The target is the N-terminal domain of glutathione S-transferase A from Pleuronectes platessa: KDMTLLWGSGSPPCWRVMIVLEEKNLQAYNSKLLSFEKGEHKSAEVMSMNPRGQLPSFKHGSKVLNESYAACMYLESQFKSQG

The starting design is a 94-residue minibinder: SSEREQIRREPEKYPKFRLYYEVFRRTARRARKAVAAGGEELKKAAAVEIAKDIREYARRMEEEFGLARLGRENAAFMADYLSVKLGVPVRLNQ

Here is the predicted structure of the unmutated complex.
Amino acid sequence: KDMTLLWGSGSPPCWRVMIVLEEKNLQAYNSKLLSFEKGEHKSAEVMSMNPRGQLPSFKHGSKVLNESYAACMYLESQFKSQG
Amino acid sequence: SSEREQIRREPEKYPKFRLYYEVFRRTARRARKAVAAGGEELKKAAAVEIAKDIREYARRMEEEFGLARLGRENAAFMADYLSVKLGVPVRLNQ
């Protein structure tokens, strides 16, 4: 599917989204690991999706979900039968 | 991703992630099985067991890692998400 996850290592909010994607067998998405140490969470790419410059940032088609709770609930509602 | 796969292969290096992963996967699977089996009583029973596991997760985050606030935040997330998944509430304040 047309899905992108911008995420950072060692981030429990990012883990929430990753685990839901795995449980729903949605593993064919664009996964972009960004460095908090290098400040990449404040890069133009992140800021273009999430003006707060926080990870995770999740995109599915034209939908952008910039908070782990919202992303996970979105995934549950859109892919309810998949786990 | 390679980091997610590395975490699975080397769980001793990521004990906080491992604890969260094991509890969330286990409780999500219980919720899925209850939904598949159907019946309101089975879902309510699953919610009770799920709540027990999530409370234990929060206890372990505090006791083993000193991370009570993070543990409570993740526990609340799991309970809310799994309540939606189950269609019955998972209550942690029981």

The site is mostly helical. The binder's helix 2 lies across target W15, I19 and V20 and reaches the acidic E22 and E23. Its helix 4 covers target R16, Y69, C72, M73 and E76, while helix 1 sits by target W7 and M18. Every structure and binding verdict here is a computed prediction, with nothing measured. Each mutant is made from the baseline, the best design so far, and compared with it.

What does Q6→N do in the binder's helix 1? The calculation is essentially indifferent, and Q6 stays. The replacement shortens an amide side chain by one carbon, and neither version makes lasting contact with the target.

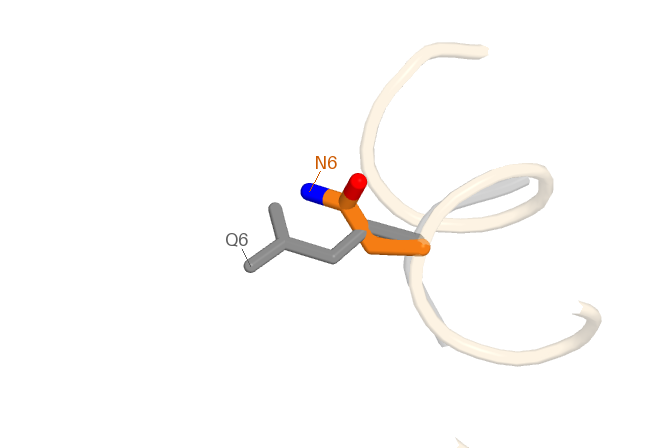
Q6→N, with the old side chain gray and the new one orange; target residues, blue in close-ups, are too distant to appear here. In every panel, a dashed line is a polar contact in that particular model; the text follows the consensus of the predictions, so the two can differ.

Does R8→K, on the same helix, matter? Predicted binding is about the same, so the baseline stands. Lysine keeps the positive charge but loses arginine's salt bridge to target E22, which suggests that this bridge contributes little.

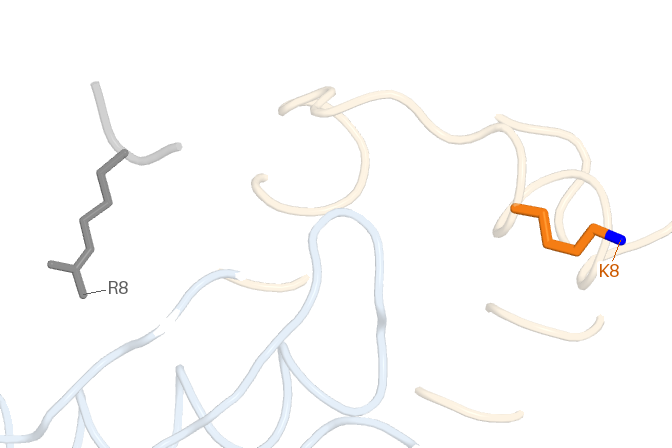
R8→K, with the old binder laid onto the new pose and no target residue near enough to draw.

How about E3→L, near the binder's N-terminus? This mutant outperforms in silico and becomes the baseline. Glutamate rests against target W7, whereas leucine meets target M18, a plausible hydrophobic match. Helix 2 adjusts too: binder F17 gains contact with target I19, and binder F24 and A28 with target E23, while binder Y21 and R25 lose their polar links to target E22. The benefit may therefore extend beyond the leucine.

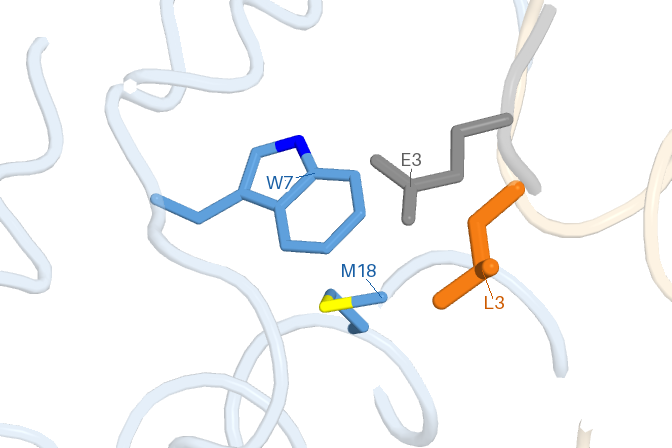
E3→L with target W7 and M18, the old binder laid onto the new pose.

What happens with Y81→R in helix 4? It is predicted to destabilize the complex, and Y81 stays. Tyrosine lies against target V20, C72, M73 and E76 and hydrogen-bonds to E76. Arginine trades this for salt bridges to target E23 and E76, close to the like charge of target K24. The pose shifts, and helix 2 loses some packing on target I19 and V20. The new contacts apparently cannot repay the lost hydrophobic ones.

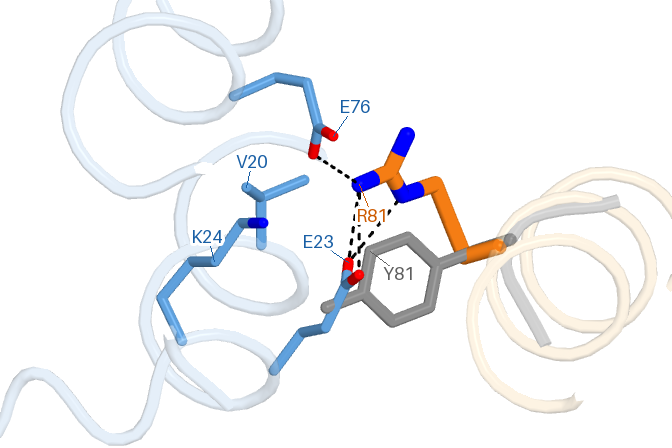
Y81→R with target V20, E23, K24 and E76, the old binder laid onto the new pose.

How does F77→M, a turn earlier, fare? The mutant is expected to be a weaker binder and is set aside. Phenylalanine fits against target R16, Y69 and C72, with a backbone hydrogen bond to Y69. Methionine keeps R16 and C72 but lets go of Y69, and contacts shift elsewhere. A flexible chain seems a poor substitute for the flat ring.

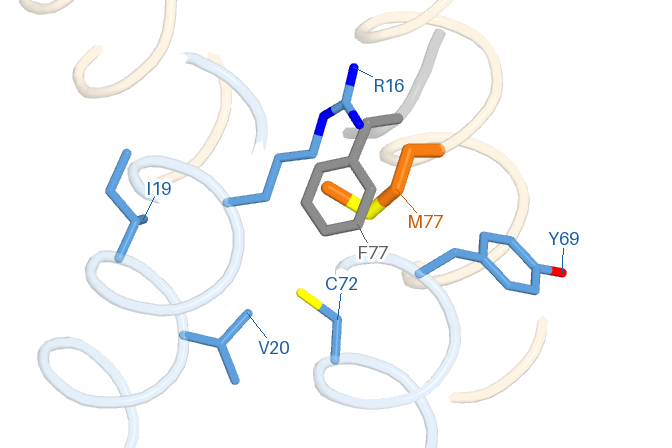
F77→M with target R16, I19, V20, Y69 and C72.

And F77→E? The calculation strongly disfavors it, so F77 remains. Glutamate could in principle pair with target R16, but no reliable bound arrangement emerges. Removing the ring and putting a charge on partly nonpolar surface probably costs too much.

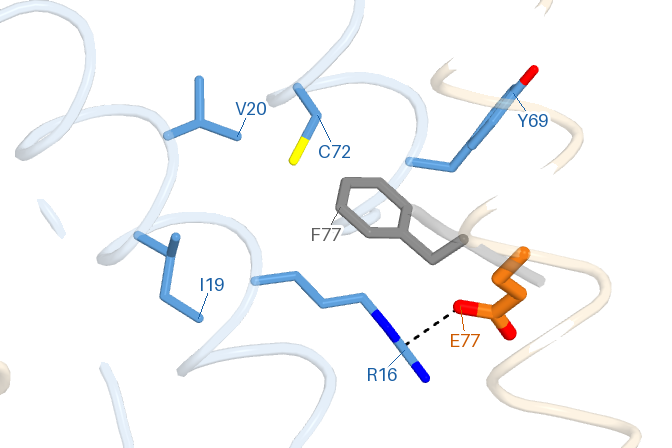
F77→E with target R16, I19, V20, Y69 and C72.

What comes of E73→Y, also in helix 4? It is computed to be highly unfavorable and is dropped. The glutamate only grazes target R16, yet with tyrosine the binder can no longer be placed with confidence. The contacts do not explain so large an effect.

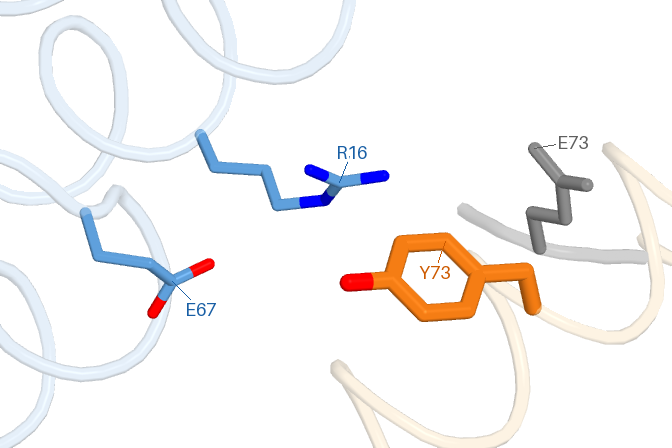
E73→Y with target R16 and E67.

Over in helix 2, what does Y20→L do? It is predicted to stabilize the complex and joins the baseline. Tyrosine touches target W15, R16 and I19; leucine keeps W15 and I19, and binder R29 gains a salt bridge to target E23. A smaller, wholly nonpolar side chain may sit more comfortably on this hydrophobic patch.

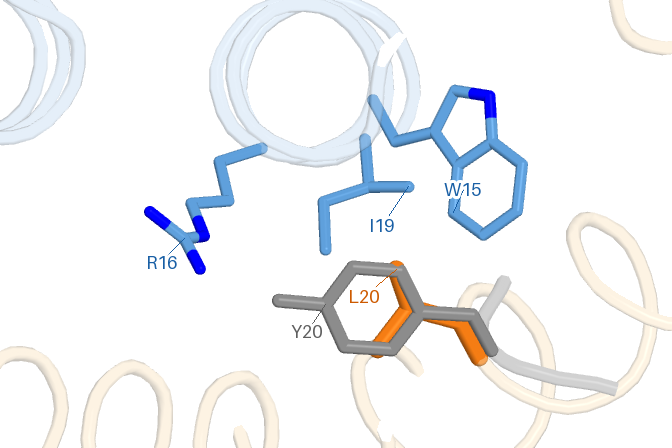
Y20→L with target W15, R16 and I19.

What if K85→E reverses a charge in helix 4? The result is expected to be a much weaker binder, and K85 stays. Lysine forms a salt bridge with target E76 and a hydrogen bond to the backbone of target G83, despite target K24 nearby. Glutamate pairs with K24 but faces target E23 and E76, where repulsion likely dominates. Binder R29 also loses its salt bridge, and binder Y81 its hydrogen bond.

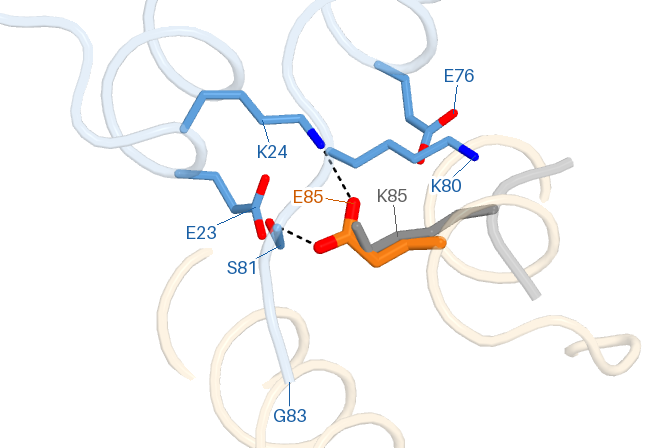
K85→E with target E23, K24, E76, K80, S81 and G83.

Where does F77→L land? It underperforms by a wide margin in silico, leaving the baseline unchanged. The mutant has no dependable pose to inspect. Leucine is hydrophobic, but presumably lacks the ring's reach across target R16, Y69 and C72.

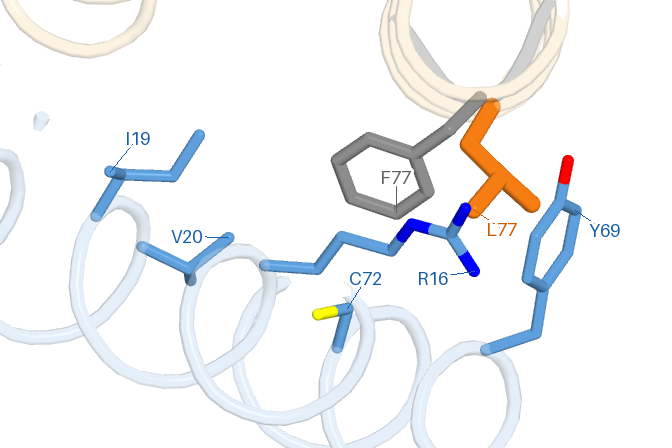
F77→L laid onto the earlier design's pose, with target R16, I19, V20, Y69 and C72.

What is the effect of V84→L in helix 4? It is computed to be about neutral and is not kept. Valine touches target M73, and leucine extends to target E76 as well, without a clear benefit.

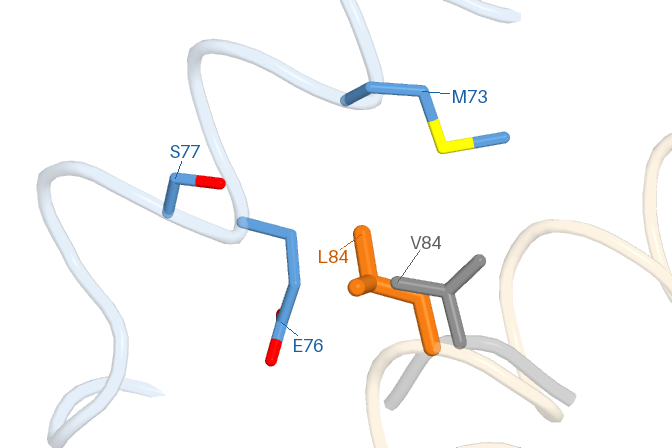
V84→L with target M73, E76 and S77.

Does I54→L in helix 3 make a difference? Predicted binding hardly moves, and I54 stays. Neither isomer has a persistent target contact. The salt bridge from binder R29 to target E23 disappears, hinting that it is dispensable.

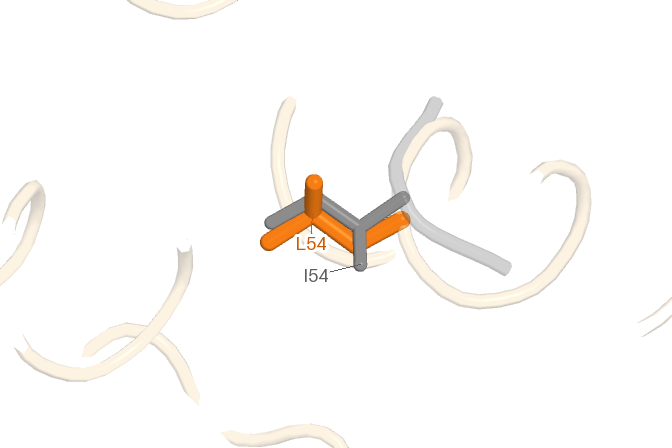
I54→L, with no target residue near enough to draw.

How does the binder take F77→R? The replacement is predicted to destabilize the complex severely and is discarded. No trustworthy pose is found. Arginine would remove the aromatic packing and bring a positive charge beside target R16, and both probably hurt.

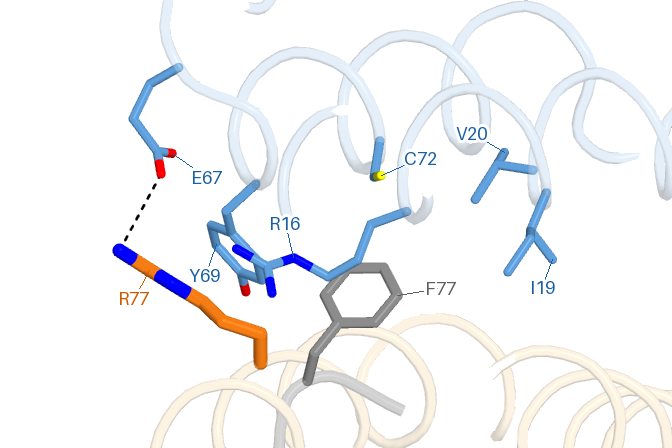
F77→R with target R16, I19, V20, E67, Y69 and C72.

What about F24→D in helix 2? It is heavily disfavored by the calculation, so F24 is retained. The ring covers target I19, V20 and E23, while the mutant's placement is uncertain. A short, charged aspartate would likely leave the hydrophobic surface uncovered and repel target E23.

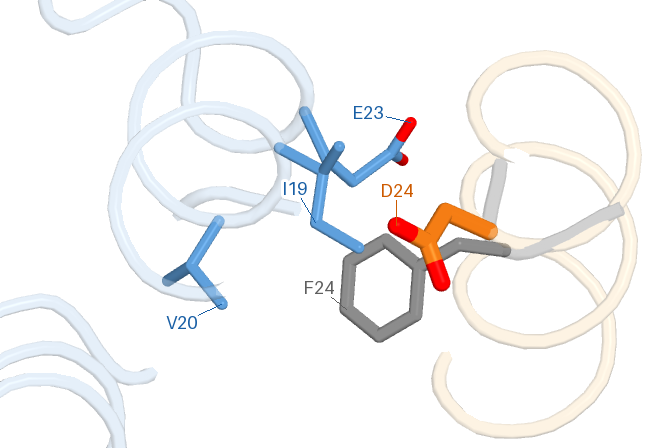
F24→D laid onto the earlier design's pose, with target I19, V20 and E23.

How does V84→F compare? It is computed to be favorable and is carried forward. Phenylalanine keeps valine's contact with target M73 and adds target E76. Leucine reaches the same residues without a gain, so the difference may lie in how fully a broad ring covers them.

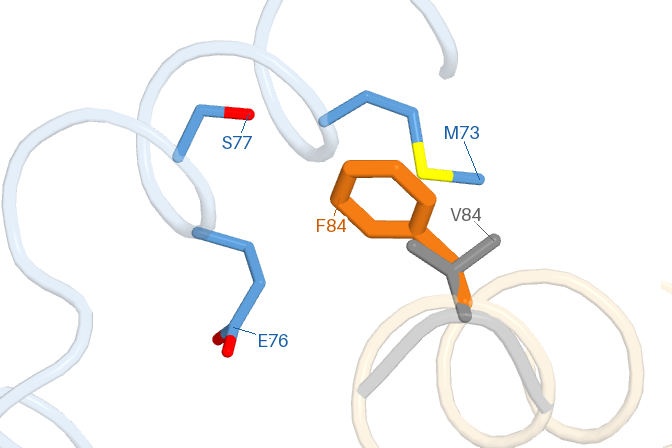
V84→F with target M73, E76 and S77.

What follows from K16→E, a charge reversal in helix 2? The mutant is expected to be a stronger binder and becomes the baseline. Both side chains lean on target W15, and the contact changes lie elsewhere. Binder Q6 now touches and hydrogen-bonds to target W7, binder L3 reaches target L21, and binder F17 leaves target M18. Helix 1 may be better seated, though the contacts do not show why the charge matters.

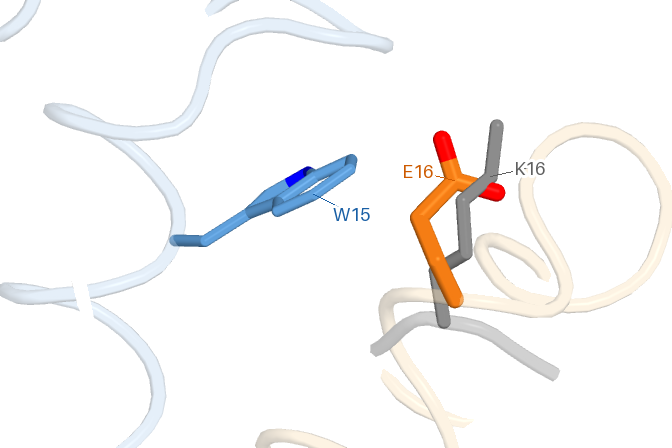
K16→E with target W15.

The best design overall carries E3→L, K16→E, Y20→L and V84→F, and far outperforms the start in silico: SSLREQIRREPEKYPEFRLLYEVFRRTARRARKAVAAGGEELKKAAAVEIAKDIREYARRMEEEFGLARLGRENAAFMADYLSFKLGVPVRLNQ

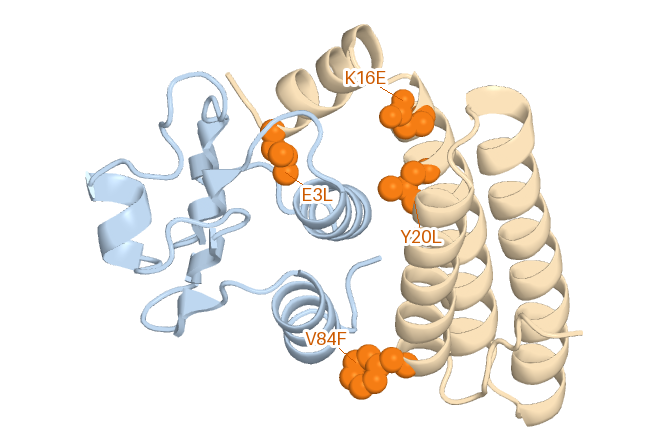
The final complex, with the target pale blue, the binder pale orange and side chains that differ from the start as orange spheres.

For this target, the predictions favor a hydrophobic, largely aromatic face on binder helices 2 and 4. Position 77 wants phenylalanine against target R16, Y69 and C72: methionine is disfavored, and leucine, glutamate and arginine much more so. Binder F24 covers target I19 and V20, and binder Y81 combines ring packing with a hydrogen bond to target E76. The preferred size depends on the spot, with leucine ahead of tyrosine at binder position 20, and phenylalanine ahead of valine or leucine at 84.

Around that core, the calculation favors leucine at binder position 3, glutamate at 16 and lysine at 85, next to target E76. Conservative replacements at binder positions 6, 8 and 54 make little difference in the designs where they are tried. The predictions argue against trading the rings at 24, 77 or 81 for charged side chains, putting an acid at 85, or placing tyrosine at 73, even though that position looks peripheral.